The target was the PIN domain-containing protein from Asticcacaulis.

Target sequence: MTAVLDSSAVLALLWREKGCDIVETYLRDAMISTINLAEVYTKCTERSVDPGVVASVLAKQSVTIVDFSAPQALLAGKLRQQTKALGLSLGDRACLAVAMMERATVVTADKPWANVGLNLKIVVIR

Starting nanobody, numbered sequentially along the chain: EVQLVESGGGVVQPGGSLRLSCVASRINISRNIVAWYRQTPGNQRDWLATIIPGDSTNYADSVKGRFTVSRDNAKNTVYLQMNSLRPEDTALYYCRDINNRYWGQGTLVTVSS

Co-folded model of the target and the binder:
């Protein structure tokens, strides 16, 4: 099963938050967009966490980094209409764009994603 | 297709040293996160070390202080310097760019008297 993680799911792994054990069950073929990785690095910078720690967790867990592409950018833009009322950010739409193109399950800690109304499997970890 | 090729493995006595090389083609290795792993028969690959752009590094506890990862951007190569080798370091060693799902063939290191 191919999964795409948003930043909240990766932060749950890093900080051992509630639901991280659910994230771990999706790591056999997991991806993160460089946009969502930037959000993770931002949170780590705020806490003075070495980015090498983040990179090492991704490497150890076999998570693949996916560069944000021009086709993904177009799709993320088109998703604005369907996601605006739920308050989903550009980073959230980047994650959804990767999931749509890869036909992957989304793994997130953010409950509003369950209501996005897209043709995707979305796992809310808590 | 992007390919990282491992080399430099061989037979070495306990306490010895080896330097492994990870040569990249079709990508600029200086911009990527590269990690080293090793695998013994019947086991999953174990993560050993990671290097990121800007050359910050991180190591598994089992190799910290003995192994050093480094990068030579002019040669598009990442190295793993292995010192104070022990018989339990005997394994097939891999490098991987974590933007890439594929694994190379690896390079074999044997530590024995």
């Amino acid at each position: 099963m191919t999964a795409v993680l948003d930043s909240s799911a990766v932060l749950a792994l890093l900080w051992r938050e509630k639901g991280c054990d659910i994230v771990e069950t999706y790591l056999r073929d997991a991806m993160i967009s460089t946009i969502n990785l930037a959000e993770v690095y931002t949170k780590c910078t705020e806490r003075s966490v070495d980015p090498g720690v983040v990179a090492s967790v991704l490497a150890k867990q076999s998570v693949t980094i996916v560069d944000f592409s021009a086709p993904q950018a177009l799709l993320a833009g088109k998703l604005r209409q369907q996601t605006k009322a739920l308050g989903l950010s550009l980073g959230d739409r980047a994650c959804l764009a990767v999931a749509m193109m890869e036909r992957a399950t989304v793994v997130t800690a953010d409950k509003p994603w369950a209501n996005v109304g897209l043709n995707l499997k979305i796992v809310v970890i808590r | 297709e992007v390919q990282l090729v491992e080399s430099g493995g061989g037979v070495v006595q306990p306490g010895g040293s080896l330097r492994l090389s990870c040569v990249a083609s079709r990508i600029n290795i200086s911009r990527n996160i590269v990690a080293w792993y090793r695998q013994t028969p019947g086991n999953q690959r174990d993560w050993l070390a990671t290097i990121i752009p800007g050359d910050s590094t991180n190591y598994a506890d089992s190799v910290k202080g003995r192994f050093t990862v480094s990068r030579d951007n002019a040669k598009n190569t990442v190295y793993l310097q292995m010192n104070s080798l022990r018989p339990e370091d005997t394994a097939l060693y891999y490098c991987r760019d974590i933007n890439n799902r594929y694994w190379g063939q690896g390079t074999l290191v044997t530590v024995s008297s």

All structures and effects described here came from computer prediction, and no binding was measured.

## Design 1: I52K/I98T

The binder's Ile52 (CDR2) rested on target Pro51 and Gly52. Its Ile98 (CDR3) packed against target Ala59 and Ile65, with a backbone-to-backbone hydrogen bond to Ile65. Given I52K/I98T, the variant was expected to bind far more weakly than the parent sequence. No reliable pose emerged. Both mutations made nonpolar contact residues more polar, a plausible cause, though their effects could not be separated.

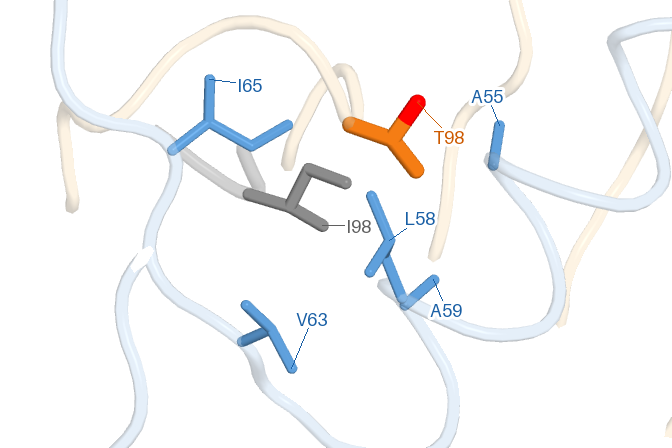
I98T near target Ala59 and Ile65, with the old side chain gray, the new one orange and target residues blue. Here and below, any dashes link polar atoms that lie close in one sampled model; a bond that most other predictions lack is treated as absent in the text.

## Design 2: S56P/R96K

The binder's Ser56 (CDR2) hydrogen-bonded to target Asp50, and its Arg96 (CDR3) to target Thr64. The predicted outcome was a loss of affinity. The complex could not be modelled with confidence. Proline lacks serine's hydroxyl and lysine has fewer donor groups than arginine, so either bond may have suffered.

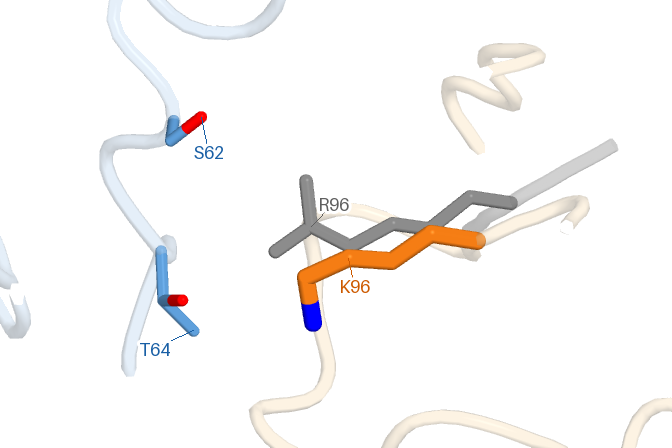
R96K near target Ser62 and Thr64.

## Design 3: R101K

The binder's Arg101 (CDR3) formed a salt bridge with target Asp29 and lay against target Thr64. For predicted binding, R101K was beneficial, and it entered the parent sequence. Lysine kept the positive charge and both interactions, so the contacts alone did not explain the gain.

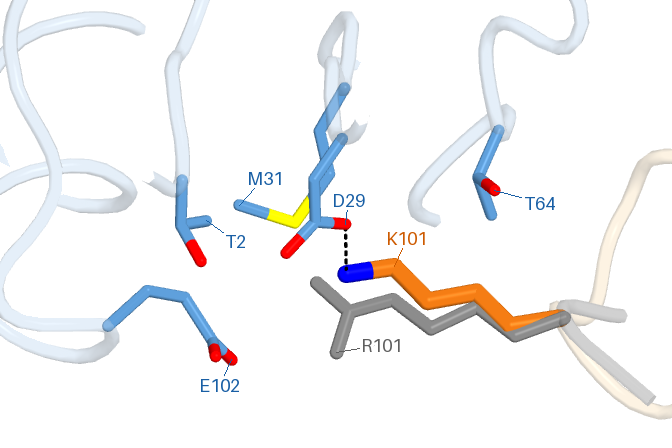
R101K near target Asp29, Met31 and Thr64.

## Design 4: T50K

The binder's Thr50 (CDR2) sat against Ala55 and Ser56 on a target helix. T50K severely compromised predicted affinity, and no convincing pose was found. A long, charged side chain probably could not fit where the small threonine met the helix.

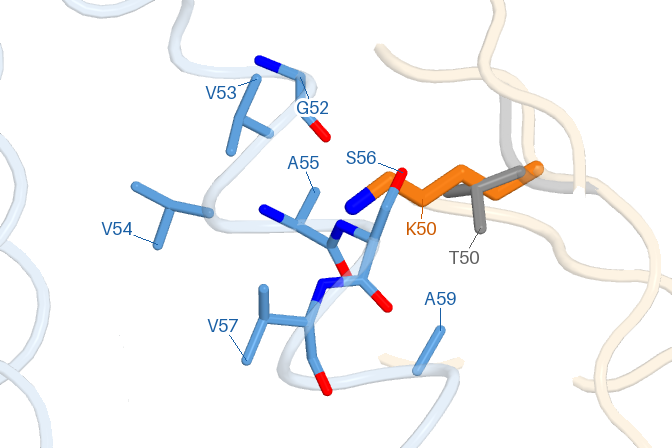
T50K overlaid on the parent's pose, near target Ala55 and Ser56.

## Design 5: I33Y/N100P

The binder's Ile33 (CDR1) packed against target Ala55, while its Asn100 (CDR3) only grazed target Thr64. With both mutations, the variant was expected to fall short of the parent sequence. Tyr33 hydrogen-bonded to target Tyr41 and packed against it, Ala55 and Ile65. Pro100 made no lasting contact, and binder Asn58 reached target Gly52. The added contacts did not explain the loss, although proline may have strained CDR3.

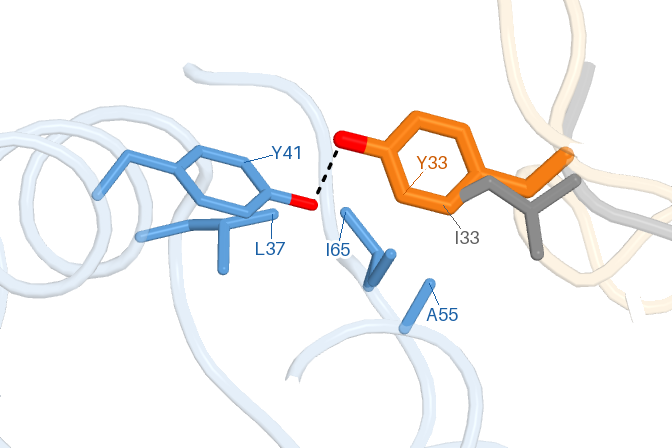
I33Y near target Tyr41, Ala55 and Ile65.

## Design 6: R96Y

The binder's Arg96 still donated its hydrogen bond to target Thr64. The prediction for R96Y was a large loss of affinity, with no trustworthy pose. A rigid aromatic ring likely could not reproduce the reach and hydrogen bonding of arginine's guanidinium group.

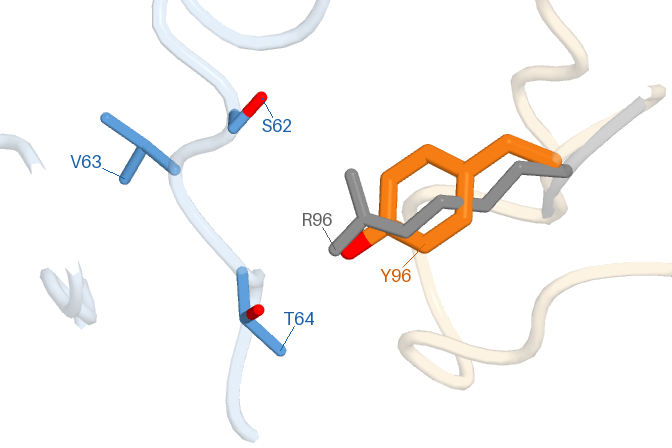
R96Y overlaid on the parent's pose, near target Ser62, Val63 and Thr64.

## Design 7: I98M

The binder's Ile98 lay against target Ala59 and Ile65 and paired with the backbone of Ile65. I98M was beneficial for modelled binding and was carried forward. Methionine preserved those contacts and also reached target Ser62. Binder Asn58 gained contact with target Gly52, and binder Asn99 a hydrogen bond to the target's Ile65 backbone. The longer, flexible side chain probably fitted this largely nonpolar patch better.

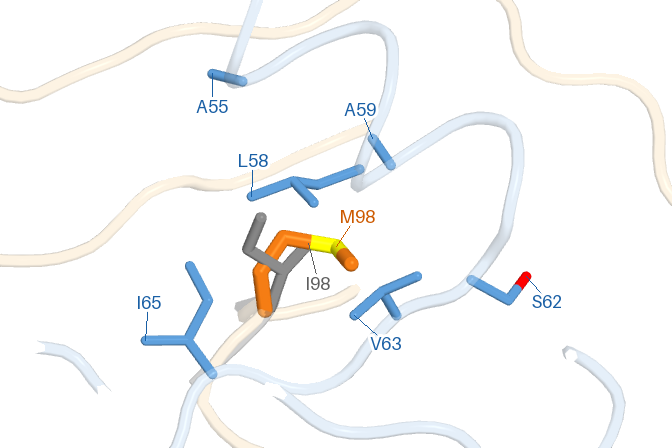
I98M near target Ala59, Ser62 and Ile65.

## Design 8: N32R/N58G

The binder's Asn32 (CDR1) had no persistent target contact, and its Asn58 (CDR2) rested on target Gly52. N32R/N58G boosted predicted affinity, and both mutations joined the parent sequence. Arg32 made no stable contact either, and Gly58 just brushed target Ser56. Binder Lys101 regained its salt bridge to target Asp29, which had lapsed, while binder Ile52 left target Gly52. Removing a side chain may have let the binder settle differently, but neither mutation was tested alone.

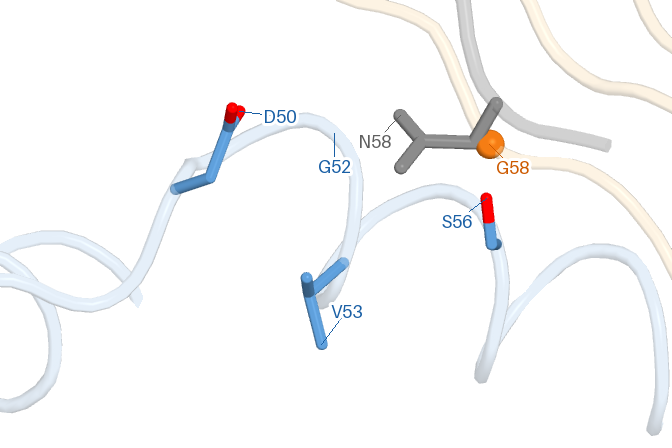
N58G near target Gly52 and Ser56.

## Design 9: G58A

The binder's Gly58 made only glancing contact with target Ser56. Given G58A, the variant was expected to bind less well than the parent sequence. Alanine skimmed target Gly52 and Ser56, while binder Lys101 lost both its salt bridge to target Asp29 and its packing on Thr64. Even a methyl group here may have shifted the binder enough to disturb distant contacts.

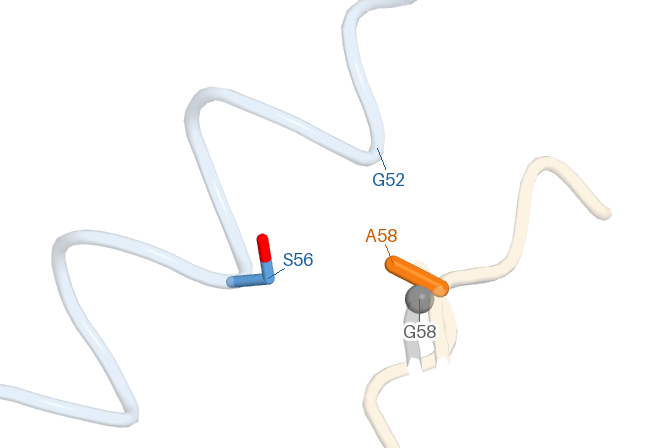
G58A near target Gly52 and Ser56.

## Design 10: I33P/I52L

The binder's Ile33 packed against target Ala55 and Ile65, and its Ile52 against target Pro51. Affinity was predicted to drop. Pro33 scarcely reached target Ile65, though Leu52 contacted target Pro51 and Ala55, and binder Met98 added target Leu58. Binder Thr50 lost target Ser56, and binder Asn99 lost its packing on target Ile65 and its bond to Asp67. The lost contacts probably outweighed the new ones, but neither mutation could be singled out.

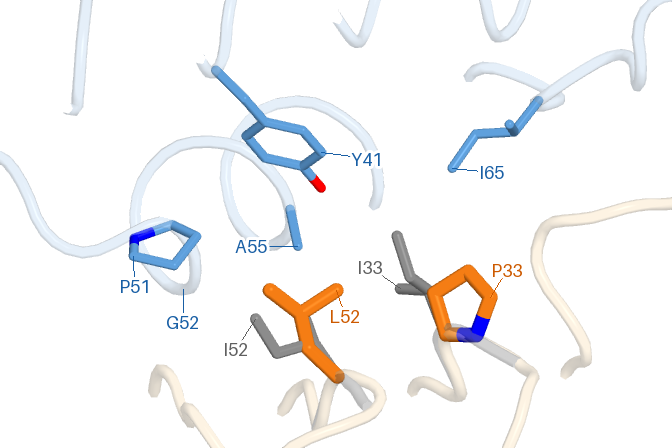
I33P and I52L near target Pro51, Ala55 and Ile65.

## Design 11: I52Y

The binder's Ile52 rested on target Pro51, at the start of a helix. For predicted binding, I52Y was very harmful, leaving no dependable pose. Tyrosine was probably too large for a spot that suited a compact aliphatic side chain.

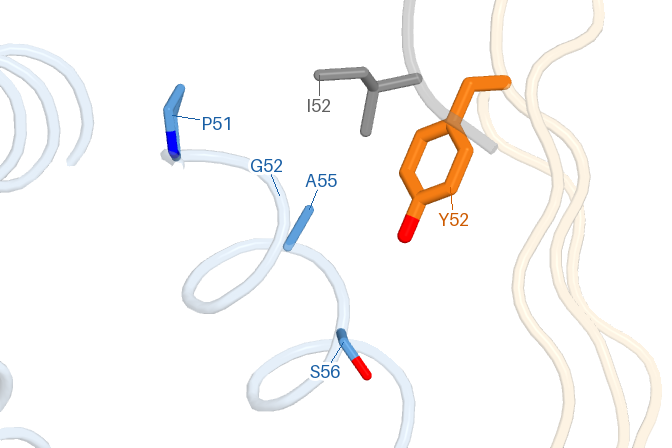
I52Y near target Pro51, Gly52 and Ala55.

## Design 12: G58Y

The binder's Gly58 again only brushed target Ser56. G58Y compromised predicted affinity. Tyrosine hydrogen-bonded to target Asp50 and packed against Gly52, Val53 and Ser56. Binder Thr50 and Arg96 also gained hydrogen bonds, to target Ser56 and the Ser62 backbone respectively. However, binder Ile33, Tyr37 and Trp47 lost their packing on target Ala55, Ala59 and Ser56, in that order. The ring seemed to make its own contacts at the expense of the central ones.

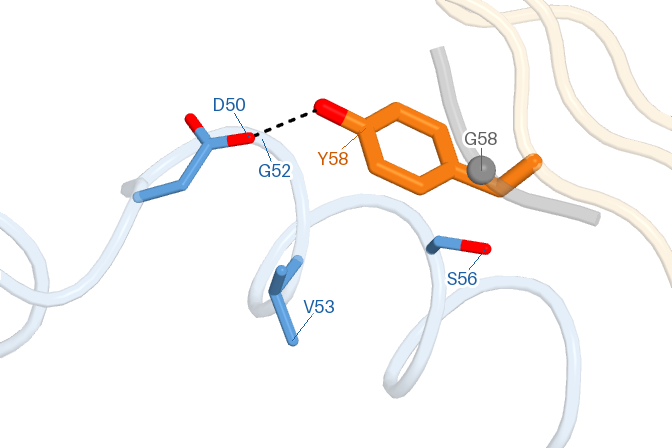
G58Y near target Asp50, Gly52, Val53 and Ser56.

## Design 13: D55G/N100S

The binder's Asp55 (CDR2) had no consistent target contact, and its Asn100 lightly touched target Thr64. This variant was expected to surpass the parent sequence, and it became the new parent. Gly55 and Ser100 were just as peripheral, but binder Arg96 gained a hydrogen bond to the target's Ser62 backbone. The benefit was probably indirect, perhaps through loop shape, and could not be assigned to either mutation.

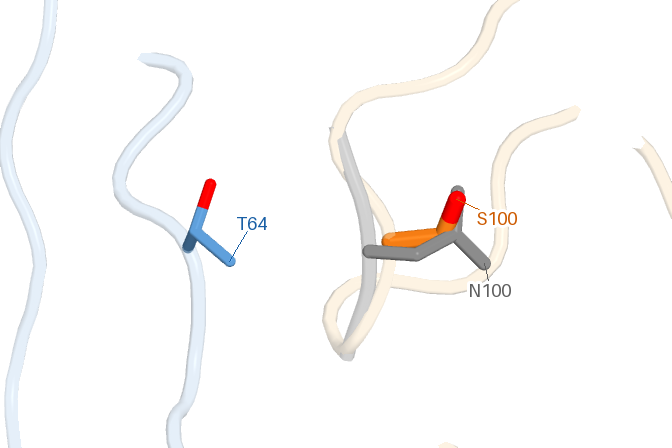
N100S near target Thr64.

## Design 14: T50K

In the updated parent sequence, binder Thr50 still sat against target Ala55 and Ser56. The predicted outcome of T50K was a steep loss of affinity, again without a credible pose. The intervening mutations had apparently made no room for lysine against the helix.

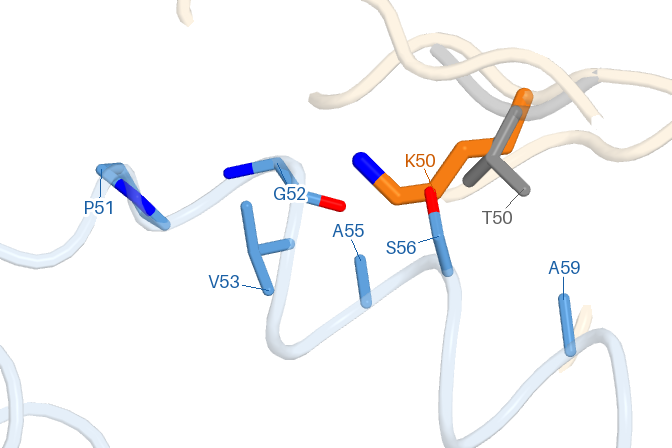
T50K overlaid on the parent's pose, near target Ala55, Ser56 and Ala59.

## Design 15: M98I/K101R

These mutations restored two starting residues. The binder's Met98 packed against target Ala59 and Ile65, and its Lys101 paired with target Asp29 while lying on Met31 and Thr64. For modelled binding, the reversal was harmful. Ile98 kept methionine's contacts, including the backbone bond, but Arg101 retained only the salt bridge. Binder Ile33 lost target Ile65 and binder Arg96 lost target Ser62, although binder Ile52 regained target Gly52. The result agreed with Designs 3 and 7 and suggested that the unbranched side chains fitted better.

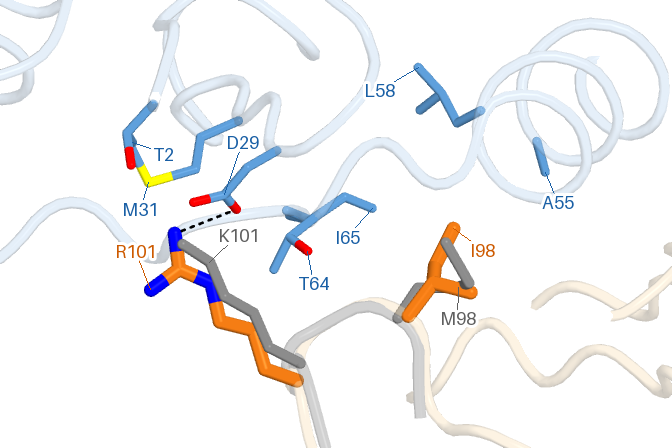
M98I and K101R near target Asp29, Met31, Thr64 and Ile65.

## Design 16: N99I

The binder's Asn99 (CDR3) packed against target Ile65 and hydrogen-bonded to both its backbone and target Asp67. N99I sharply compromised predicted affinity. Isoleucine kept the packing but neither bond. Binder Ile33, Arg96 and Lys101 also lost their respective contacts with target Ile65, Ser62 and Met31. The asparagine amide probably anchored CDR3 in a way a hydrocarbon could not.

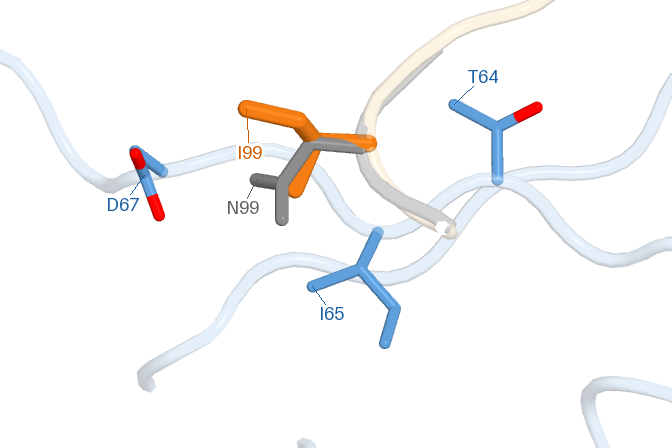
N99I near target Thr64, Ile65 and Asp67.

## The final sequence and what the target wants

Design 13 was the best overall. It carried N32R/D55G/N58G/I98M/N100S/R101K, had a confidently modelled interface and was predicted to bind far better than the starting nanobody.

Final sequence: EVQLVESGGGVVQPGGSLRLSCVASRINISRRIVAWYRQTPGNQRDWLATIIPGGSTGYADSVKGRFTVSRDNAKNTVYLQMNSLRPEDTALYYCRDMNSKYWGQGTLVTVSS

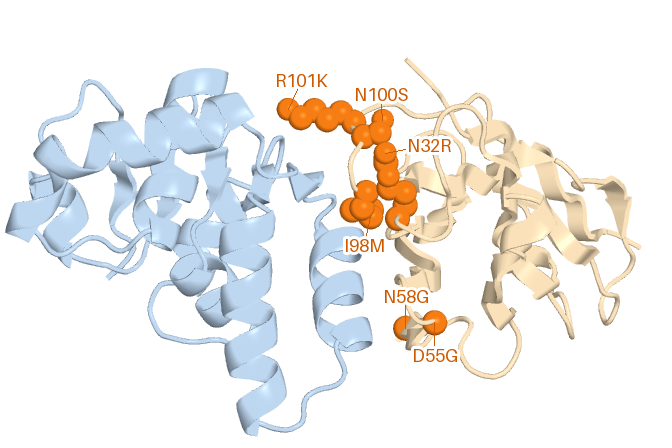
The final complex, with the target pale blue, the binder pale orange and side chains that differ from the start as orange spheres.

Against the target helix from Pro51 to Lys60, the predictions favored close, mostly nonpolar packing from binder Ile33, Thr50 and Ile52, with glycine at binder position 58. Framework residues Tyr37 and Trp47, never mutated, covered target Ala59, and binder Ser56 supplied a hydroxyl to target Asp50.

Along the target strand at Thr64 and Ile65, they favored a CDR3 with arginine at 96 for hydrogen bonding, a flexible hydrophobic methionine at 98 and an asparagine amide at 99. Lysine at 101 provided the positive charge for target Asp29.

The predictions argued against lysine at binder position 50, tyrosine at 52 or 96, alanine or tyrosine in place of Gly58, and loss of the polar group at 99. Every design that introduced proline also fared worse, though each carried a second mutation. Extra local contacts were not enough when the established ones on the helix and strand were lost.